The target is the FAD-binding FR-type domain of NADH-cytochrome b5 reductase 1 from Lodderomyces elongisporus.

Target sequence: DKFQKFPLISKTQVSHNSAIYRFGLPNPTDTLNLPIGQHISIGTIIDGKEVVRSYTPISLGDQQGHFDLLIKTYENGNISRHVAEKQVGDFVEIRGPKGFFTYT

Starting nanobody, numbered sequentially along the chain: QVQLQESGGGLVQAGGSLRLSCAASGTTYPINLMGWYRQAPGKEREFVATIEYGGGTNYADSVKGRFTISRDNAKNTVYLQMNSLKPEDTAVYYCAVLIRNNGWTKYWGQGTQVTVSS

Predicted structure:
């Protein structure tokens, strides 16, 4: 599916190199349409090239208003460092399988 | 057009308190995230605190325990209670809001100066 921008609405550090990143959905009652066992992908452009990495949300499938990713930051991890450098309120480009989330 | 009106900045001695307010107007959409950011001279703008529509809060480590963010959804107004102020809190404080209006849009206030003297 296509990348869409989701705002980082909170960041909770859970270890020295891991945090739970919460991404907001537009309405309090919105949910993701992500089948069990599937993943979403975070992407960015580094040196003119697209870099992408997949994550499985840790939030429950019926969670409303947001979804959560647990991300360990690796010294040489392009995406994990990209996300770790975001401030709350910044946008991150995320995609899922077809129908993952539709803007209305 | 969404507009943000900040107030409450000023000069205060170290150890003192200030309360910032920011009222948002010009939208009928729920405001998903309201928050405060600050920029000291020669530094990048940094996150201070945010509050979600439902009340969830997040704070920068440097202000945790000293600052309290709150919001009044009926007035579309966010507040920052700043206690135990330190000279390193000196900065221009900006209100920001995040709204979905045919896509996600972030709006910024004009900023209010907070100066903490020792």
């Amino acid at each position: 599916d296509k990348f869409q921008k989701f705002p980082l609405i909170s960041k909770t550090q859970v270890s020295h190199n891991s945090a739970i990143y919460r991404f907001g959905l537009p309405n309090p009652t919105d949910t993701l349409n992500l089948p069990i066992g599937q993943h979403i992908s975070i992407g960015t452009i580094i040196d003119g090239k697209e870099v992408v990495r997949s994550y499985t949300p840790i939030s429950l499938g019926d969670q409303q208003g947001h979804f959560d990713l647990l991300i360990k930051t690796y010294e040489n991890g392009n995406i994990s460092r990209h996300v770790a450098e975001k401030q709350v309120g910044d946008f991150v480009e995320i995609r899922g399988p077809k129908g993952f989330f539709t803007y209305t | 057009q969404v507009q943000l009106q900040e107030s409450g900045g000023g000069l205060v001695q170290a150890g003192g308190s200030l309360r910032l307010s920011c009222a948002a107007s010009g939208t009928t959409y729920p405001i998903n995230l309201m928050g405060w950011y600050r920029q000291a001279p020669g530094k990048e703008r940094e996150f201070v605190a945010t509050i979600e529509y439902g009340g969830g809060t997040n704070y920068a480590d440097s202000v945790k325990g000293r600052f309290t963010i709150s919001r009044d959804n009926a007035k579309n107004t966010v507040y920052l209670q700043m206690n135990s102020l330190k000279p390193e809190d000196t900065a221009v404080y900006y209100c920001a809001v995040l709204i979905r209006n045919n896509g996600w849009t972030k709006y910024w206030g004009q900023g209010t100066q907070v100066t903490v003297s020792s």

All structures described here, and every gain, loss or tie, are computed rather than measured.

## Design 1: Positions 98 and 103

The first swaps are Leu98Met/Gly103Glu, in the binder's CDR3 loop. Leu98 rests against the target's Pro7 and Phe91, while Gly103 grazes the target's Tyr103.

The pair is predicted to be harmless, and the starting nanobody remains the parent. Met98 keeps leucine's partners and adds the target's Gly89, while Glu103 finds no lasting contact. One flexible hydrophobic side chain probably substitutes for the other.

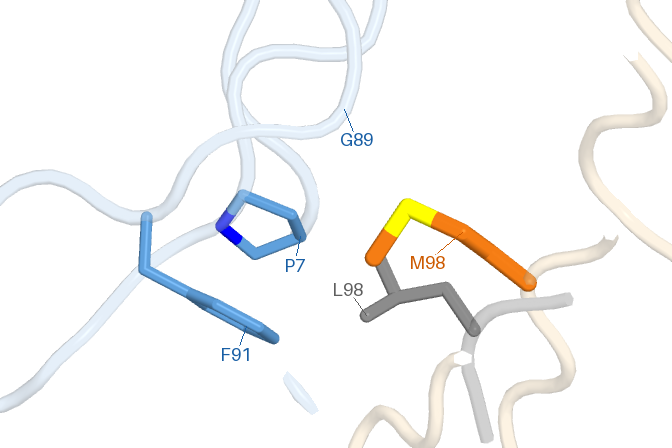
Leu98Met beside the target's Pro7, Gly89 and Phe91, with the old side chain gray, the new one orange and target residues blue. Here and below, any dashes link polar atoms that lie close in one sampled model; the description keeps to bonds found in a majority of the models.

## Design 2: Position 102

Asn102Gly removes a CDR3 side chain that has no stable contact with the target.

The predicted effect is neutral, so the swap is dropped. Glycine makes no steady contact either, suggesting there is little here to lose in this parent.

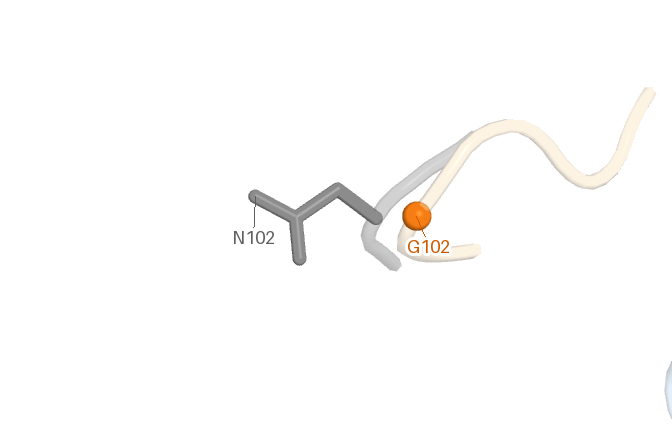
Asn102Gly, with no target residue near enough to draw.

## Design 3: Positions 29 and 58

Tyr29Leu/Asn58Gln alters CDR1 and CDR2. Tyr29 has no consistent partner, whereas Asn58 lies against the target's Ser10 and hydrogen-bonds to the Lys11 backbone.

These swaps are expected to enhance affinity, and this design becomes the parent. Locally, little changes: Leu29 stays unengaged and Gln58 repeats asparagine's contacts. In CDR3, however, Asn102 gains a hydrogen bond to the target's Asn27, Gly103 gains a backbone bond with Pro26, and Trp104 trades contact with Pro26 for Ile9. A better-seated loop may explain the gain, which cannot be assigned to either swap.

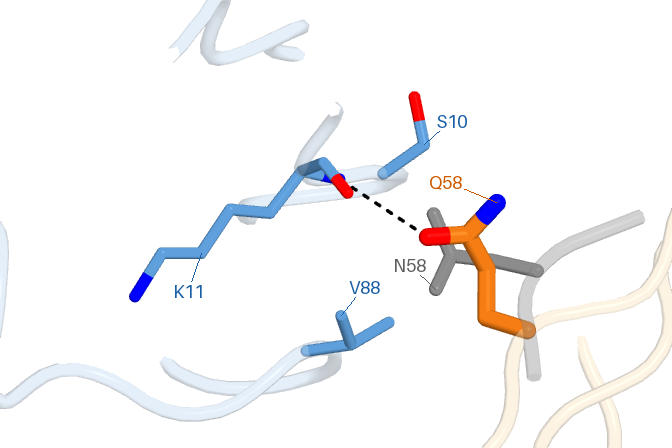
Asn58Gln with the target's Ser10, Lys11 and Val88.

## Design 4: Positions 100 and 102

Next comes Arg100Trp/Asn102Leu in CDR3. Arg100 hydrogen-bonds to the backbone of the target's Leu25 and Gly65 and lies along Pro26, Asn27 and Pro28. Asn102 bonds to Asn27.

Predicted affinity is essentially unchanged, and the parent stays. Trp100 contacts the target's Pro26 and Tyr103, Leu102 has no steady partner, and the binder shifts. Its CDR1 now engages, with Pro30 meeting the target's Pro28 and Asn32 bonding to the Leu25 and Pro26 backbone. These gains may offset the lost CDR3 hydrogen bonds.

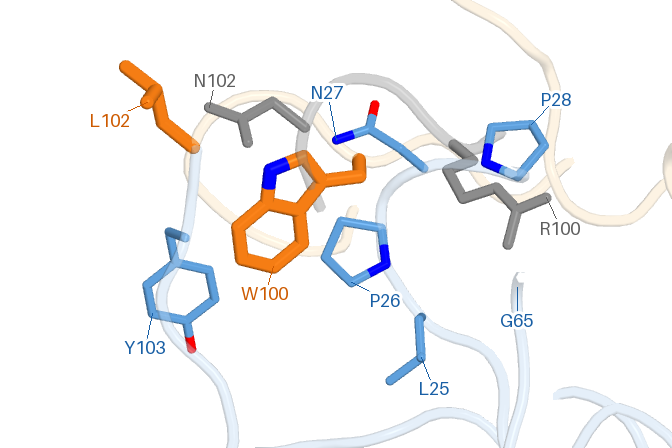
Arg100Trp/Asn102Leu with the target's Leu25 to Pro28, Gly65 and Tyr103.

## Design 5: Positions 98 and 102

Leu98Thr/Asn102Asp changes the CDR3 leucine touching the target's Phe91 and the asparagine bonded to Asn27.

The predicted effect is strongly negative, and both swaps are discarded. Thr98 still reaches Phe91, but Asp102 loses Asn27, and the binder's Arg100 lets go of Leu25, Asn27 and Pro28. A smaller, more polar residue against the aromatic ring, or a new negative charge, could unsettle the loop; this design cannot separate the two.

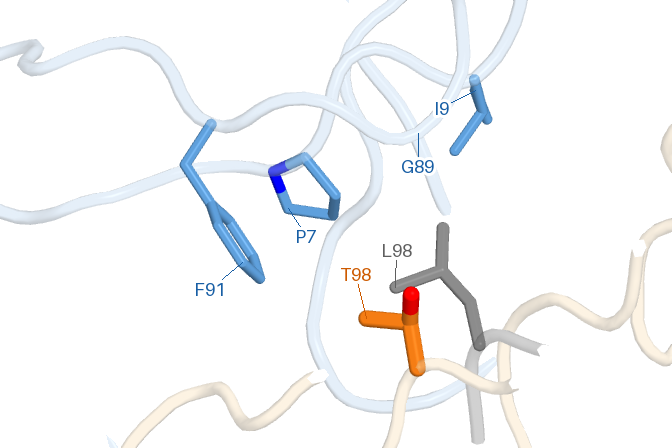
Leu98Thr with the target's Pro7, Ile9, Gly89 and Phe91.

## Design 6: Position 32

Asn32Asp puts a negative charge in CDR1, replacing a residue with no regular target contact in the parent.

The swap is predicted to be helpful and is carried forward. Asp32 makes no steady contact either. The binder's Lys106 now touches the target's Phe91, but the contacts do not really explain the improvement.

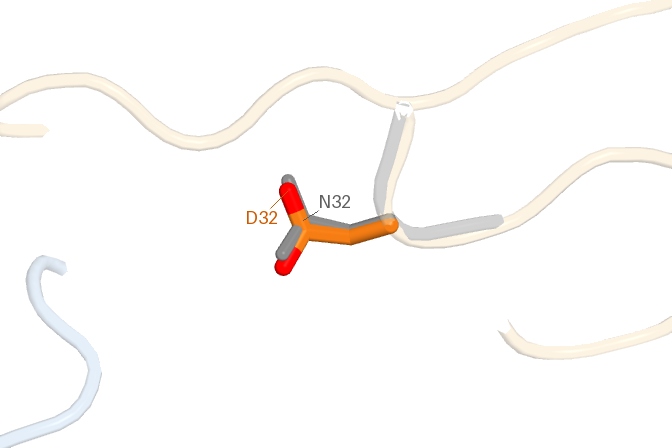
Asn32Asp, with no target residue close enough to show.

## Design 7: Position 106

Lys106Asp reverses a charge in CDR3. The lysine hydrogen-bonds to the backbone of the target's Gly89 and leans on Phe91.

This is expected to hurt, so lysine stays. Asp106 holds neither contact. Its short side chain cannot donate a hydrogen bond to a backbone carbonyl, and the target's nearby Asp90 probably repels it.

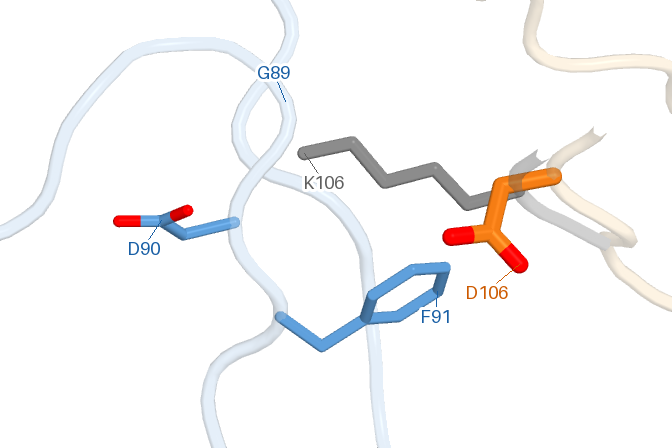
Lys106Asp with the target's Gly89, Asp90 and Phe91.

## Design 8: Position 106

Lys106Arg replaces the same lysine, with its Gly89 bond and Phe91 contact, by another positive residue.

The swap is predicted to be harmless, though it brings no advantage and is not kept. Arg106 retains the Gly89 bond and exchanges Phe91 for a salt bridge with the target's Asp90. Either long, positive hydrogen-bond donor seems to suit this site.

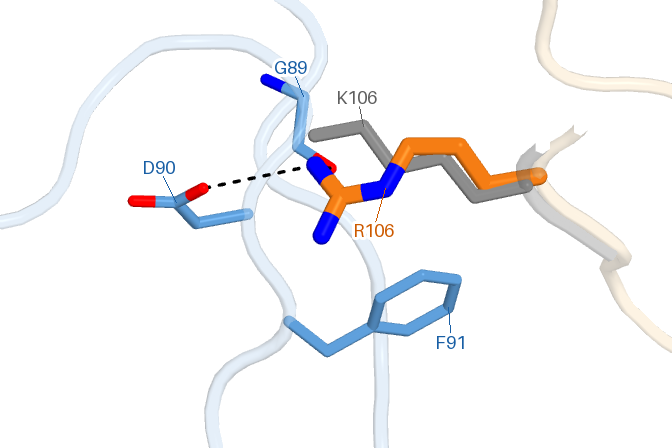
Lys106Arg with the target's Gly89, Asp90 and Phe91.

## Design 9: Position 103

Gly103Leu adds a side chain where the binder's CDR3 backbone hydrogen-bonds to the backbone of the target's Pro26.

The predicted effect is neutral, leaving the parent in place. Leu103 only brushes Pro26 and the bond disappears, while the binder's Leu33 takes over from Trp104 against the target's Ile9. The position apparently has room for bulk, and its backbone bond seems dispensable.

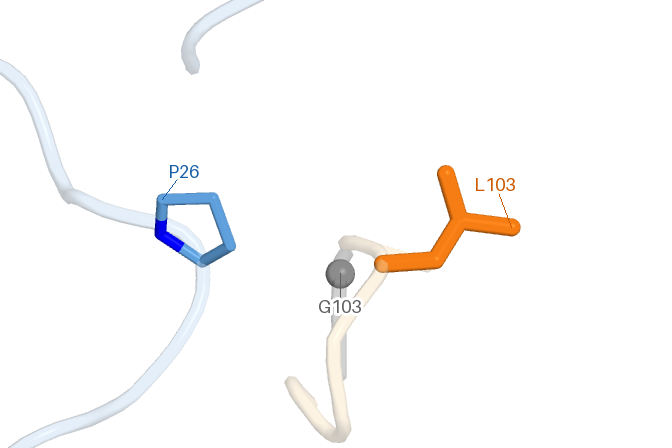
Gly103Leu next to the target's Pro26.

## Design 10: Position 100

Arg100Trp now appears alone. The arginine it replaces runs along the target's Pro26 to Pro28 and bonds to the Leu25 and Gly65 backbone.

The swap is expected to reduce affinity and is rejected. Trp100 meets the target's Pro26 and Tyr103 but makes neither bond, and the binder's Gln58 loses its bond to Lys11. A rigid ring probably cannot replace arginine's reach and multiple donors. The CDR1 contacts that may have compensated in design 4, which had Asn32 and Leu102, do not appear here.

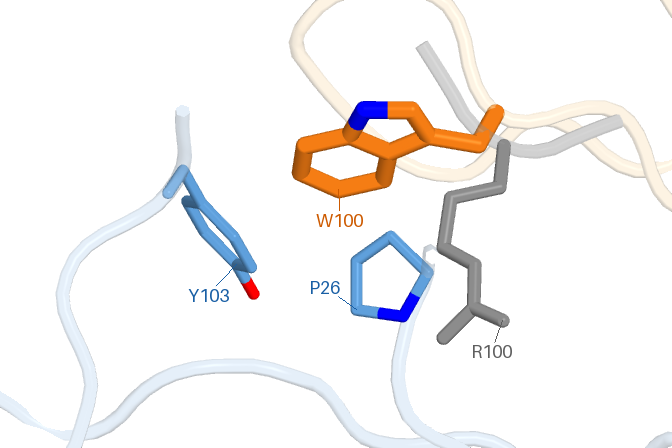
Arg100Trp near the target's Pro26 and Tyr103, with the old binder laid onto the new pose.

## Design 11: Positions 98 and 100

Leu98Tyr/Arg100Trp places two aromatics in CDR3. Leu98 touches the target's Phe91, and Arg100 holds the Leu25 to Pro28 loop and Gly65.

The combination is predicted to be very harmful, and the parent stands. Tyr98 contacts Pro7, Gly89 and Phe91 and bonds to the Gly89 backbone, while Trp100 behaves as before. Yet the binder shifts, and its Asn102 and Gly103 lose their bonds to Asn27 and Pro26. Comparison with design 10 suggests tyrosine adds harm alongside Trp100, perhaps because its bulk displaces the loop.

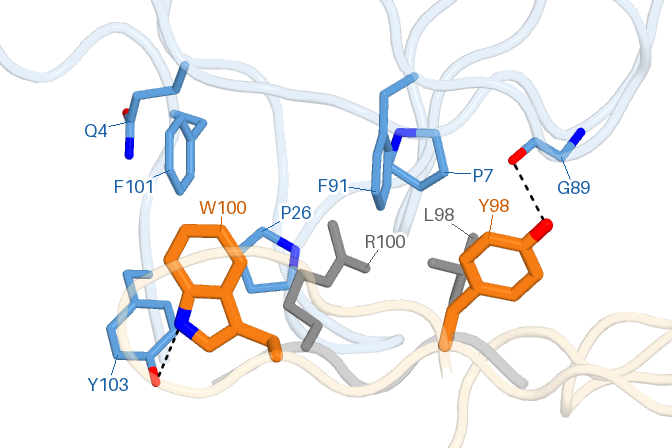
Leu98Tyr/Arg100Trp near the target's Pro7, Pro26, Gly89, Phe91 and Tyr103, with the old binder laid onto the new pose.

## Design 12: Positions 50 and 102

In Thr50Asn/Asn102Asp, the CDR2 threonine sits against the target's Val88, and the CDR3 asparagine bonds to Asn27 through both backbone and side chain.

The predicted effect is negative, and neither swap is retained. Asp102 keeps only its side-chain bond. Asn50 bonds to the Val88 backbone, but the framework's Tyr37 loses its own bond there, and Phe47 loses its Val88 contact and Gln87 bond. The new polar contact may come at the framework's expense, although Asp102 could share the blame.

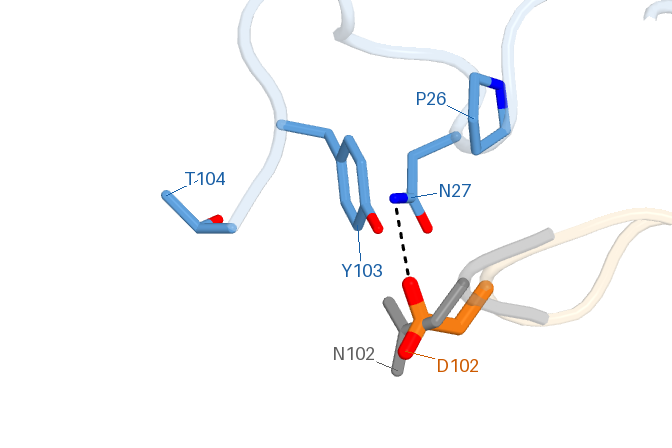
Asn102Asp with the target's Pro26, Asn27, Tyr103 and Thr104.

## Design 13: Positions 58 and 106

Gln58Asn/Lys106Arg restores the original CDR2 residue and revisits arginine in CDR3. Gln58 contacts the target's Ser10 and Lys11, and Lys106 contacts Gly89 and Phe91.

The pair is expected neither to help nor to hurt, so the parent is unchanged. Asn58 keeps both contacts and adds Val88, while Arg106 again bonds to Gly89 and pairs with Asp90. Since arginine alone was neutral, either amide probably serves at position 58.

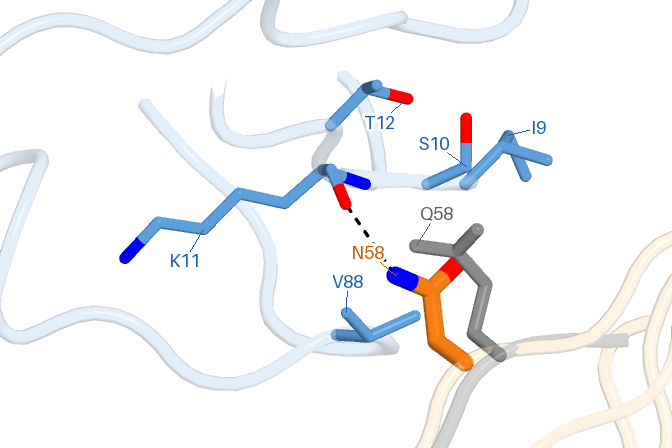
Gln58Asn with the target's Ile9 to Thr12 and Val88.

## Design 14: Positions 100 and 104

Arg100Glu/Trp104Leu reverses the charge of the loop-binding arginine and shrinks another CDR3 residue. Trp104 nestles among the target's Pro7, Ile9, Gly24, Leu25 and Phe91, bonding to the Gly24 and Leu25 backbone.

Predicted affinity falls sharply, and the swaps are dropped. The binder cannot be placed reliably, so new contacts are unknown. Glutamate lacks arginine's donors, and leucine lacks tryptophan's broad ring and NH group. Either loss could be responsible.

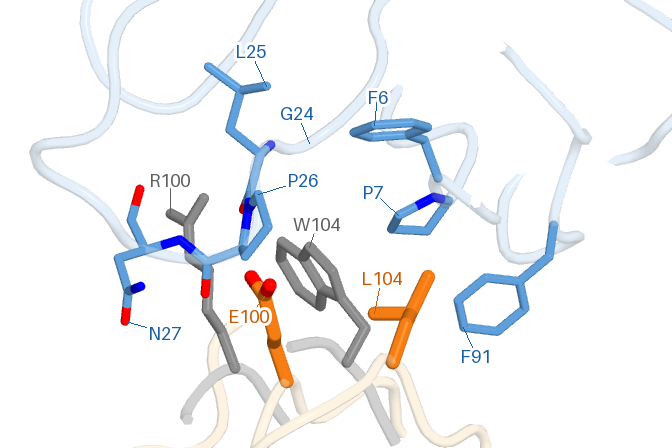
Arg100Glu/Trp104Leu laid onto the parent's pose, near the target's Pro7, Gly24 to Asn27 and Phe91.

## Design 15: Positions 33 and 102

Leu33Phe/Asn102Ala enlarges a CDR1 residue that skims the target's Ile9, Val88 and Gly89, and trims the CDR3 residue bonded to Asn27.

The predicted effect is neutral, and the parent remains. Phe33 settles against Ile9 as the binder's Glu52 and Trp104 leave it, while Ala102 only grazes Pro26 and Asn27. Contact with Ile9 seems to be redistributed, and the Asn102 bonds appear expendable in this combination.

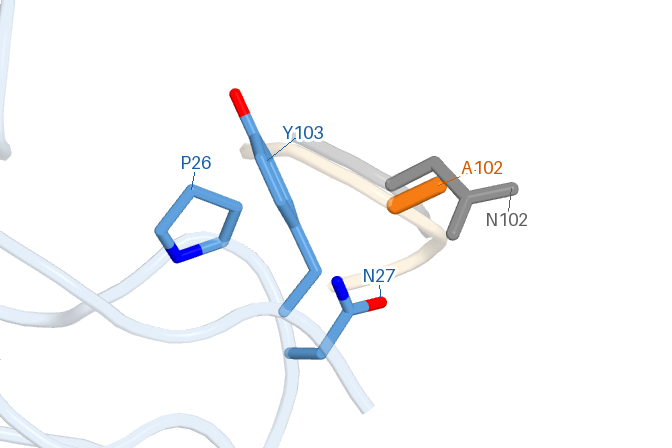
Asn102Ala with the target's Pro26, Asn27 and Tyr103.

## Design 16: Positions 102 and 103

Asn102Gly/Gly103Ile changes adjacent CDR3 residues. Asn102 bonds to the target's Asn27, and Gly103 to the Pro26 backbone.

Together they are expected to help, and both are kept. Gly102 now bonds through its backbone to both Pro26 and Asn27, Ile103 lightly touches Pro26, and Leu33 replaces Trp104 against Ile9. Moving the flexible glycine may let the turn fit the target's loop better. Asn102Gly alone was neutral in the starting nanobody, so neither swap can take sole credit.

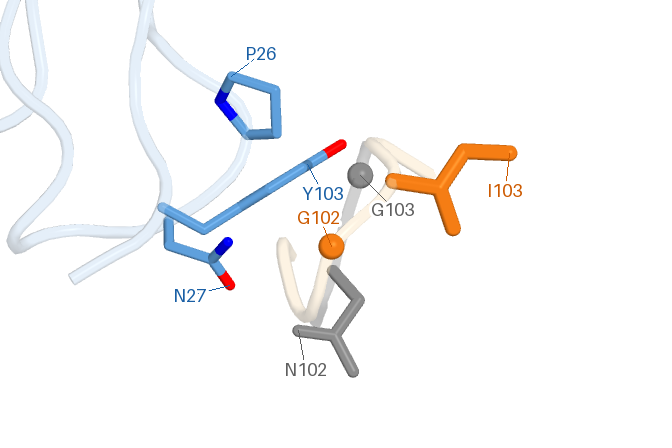
Asn102Gly/Gly103Ile with the target's Pro26, Asn27 and Tyr103.

## What the predictions favor

Design 16 is the best overall, carrying Tyr29Leu/Asn32Asp/Asn58Gln/Asn102Gly/Gly103Ile. It is predicted to bind far better than the starting nanobody, with a confidently modelled interface.

Final sequence: QVQLQESGGGLVQAGGSLRLSCAASGTTLPIDLMGWYRQAPGKEREFVATIEYGGGTQYADSVKGRFTISRDNAKNTVYLQMNSLKPEDTAVYYCAVLIRNGIWTKYWGQGTQVTVSS

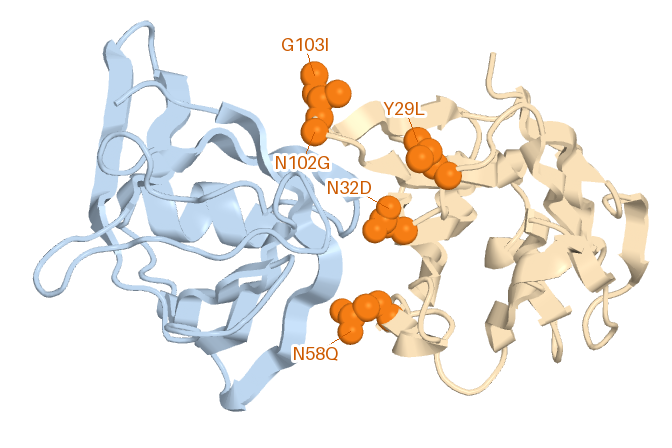
The final complex, with the target pale blue, the binder pale orange and side chains that differ from the start as orange spheres.

The predictions favor a CDR3 that combines hydrophobic contact with hydrogen bonds to the target's backbone. Arg100 supplies long-reaching donors for Leu25 and Gly65, and Trp104 spreads a large ring across Pro7, Gly24, Leu25 and Phe91. Position 98 suits leucine, or apparently methionine, against Phe91, and position 106 suits lysine or arginine near Gly89 and Asp90. Glycine at 102 followed by isoleucine is favored beside Pro26 and Asn27.

Elsewhere, the binder's Tyr37, Phe47 and Thr50 hold the target's Gln87 and Val88, Leu33 and Glu52 cover Ile9, and an amide at 58 bonds to the Lys11 backbone. Aspartate is favored at 32, for reasons the contacts leave unclear.

The predictions argue against aspartate at 106, tryptophan alone at 100, and replacing Arg100 and Trp104 together. Threonine or tyrosine at 98, asparagine at 50 and aspartate at 102 also warrant caution, though each appears only in unfavorable pairs.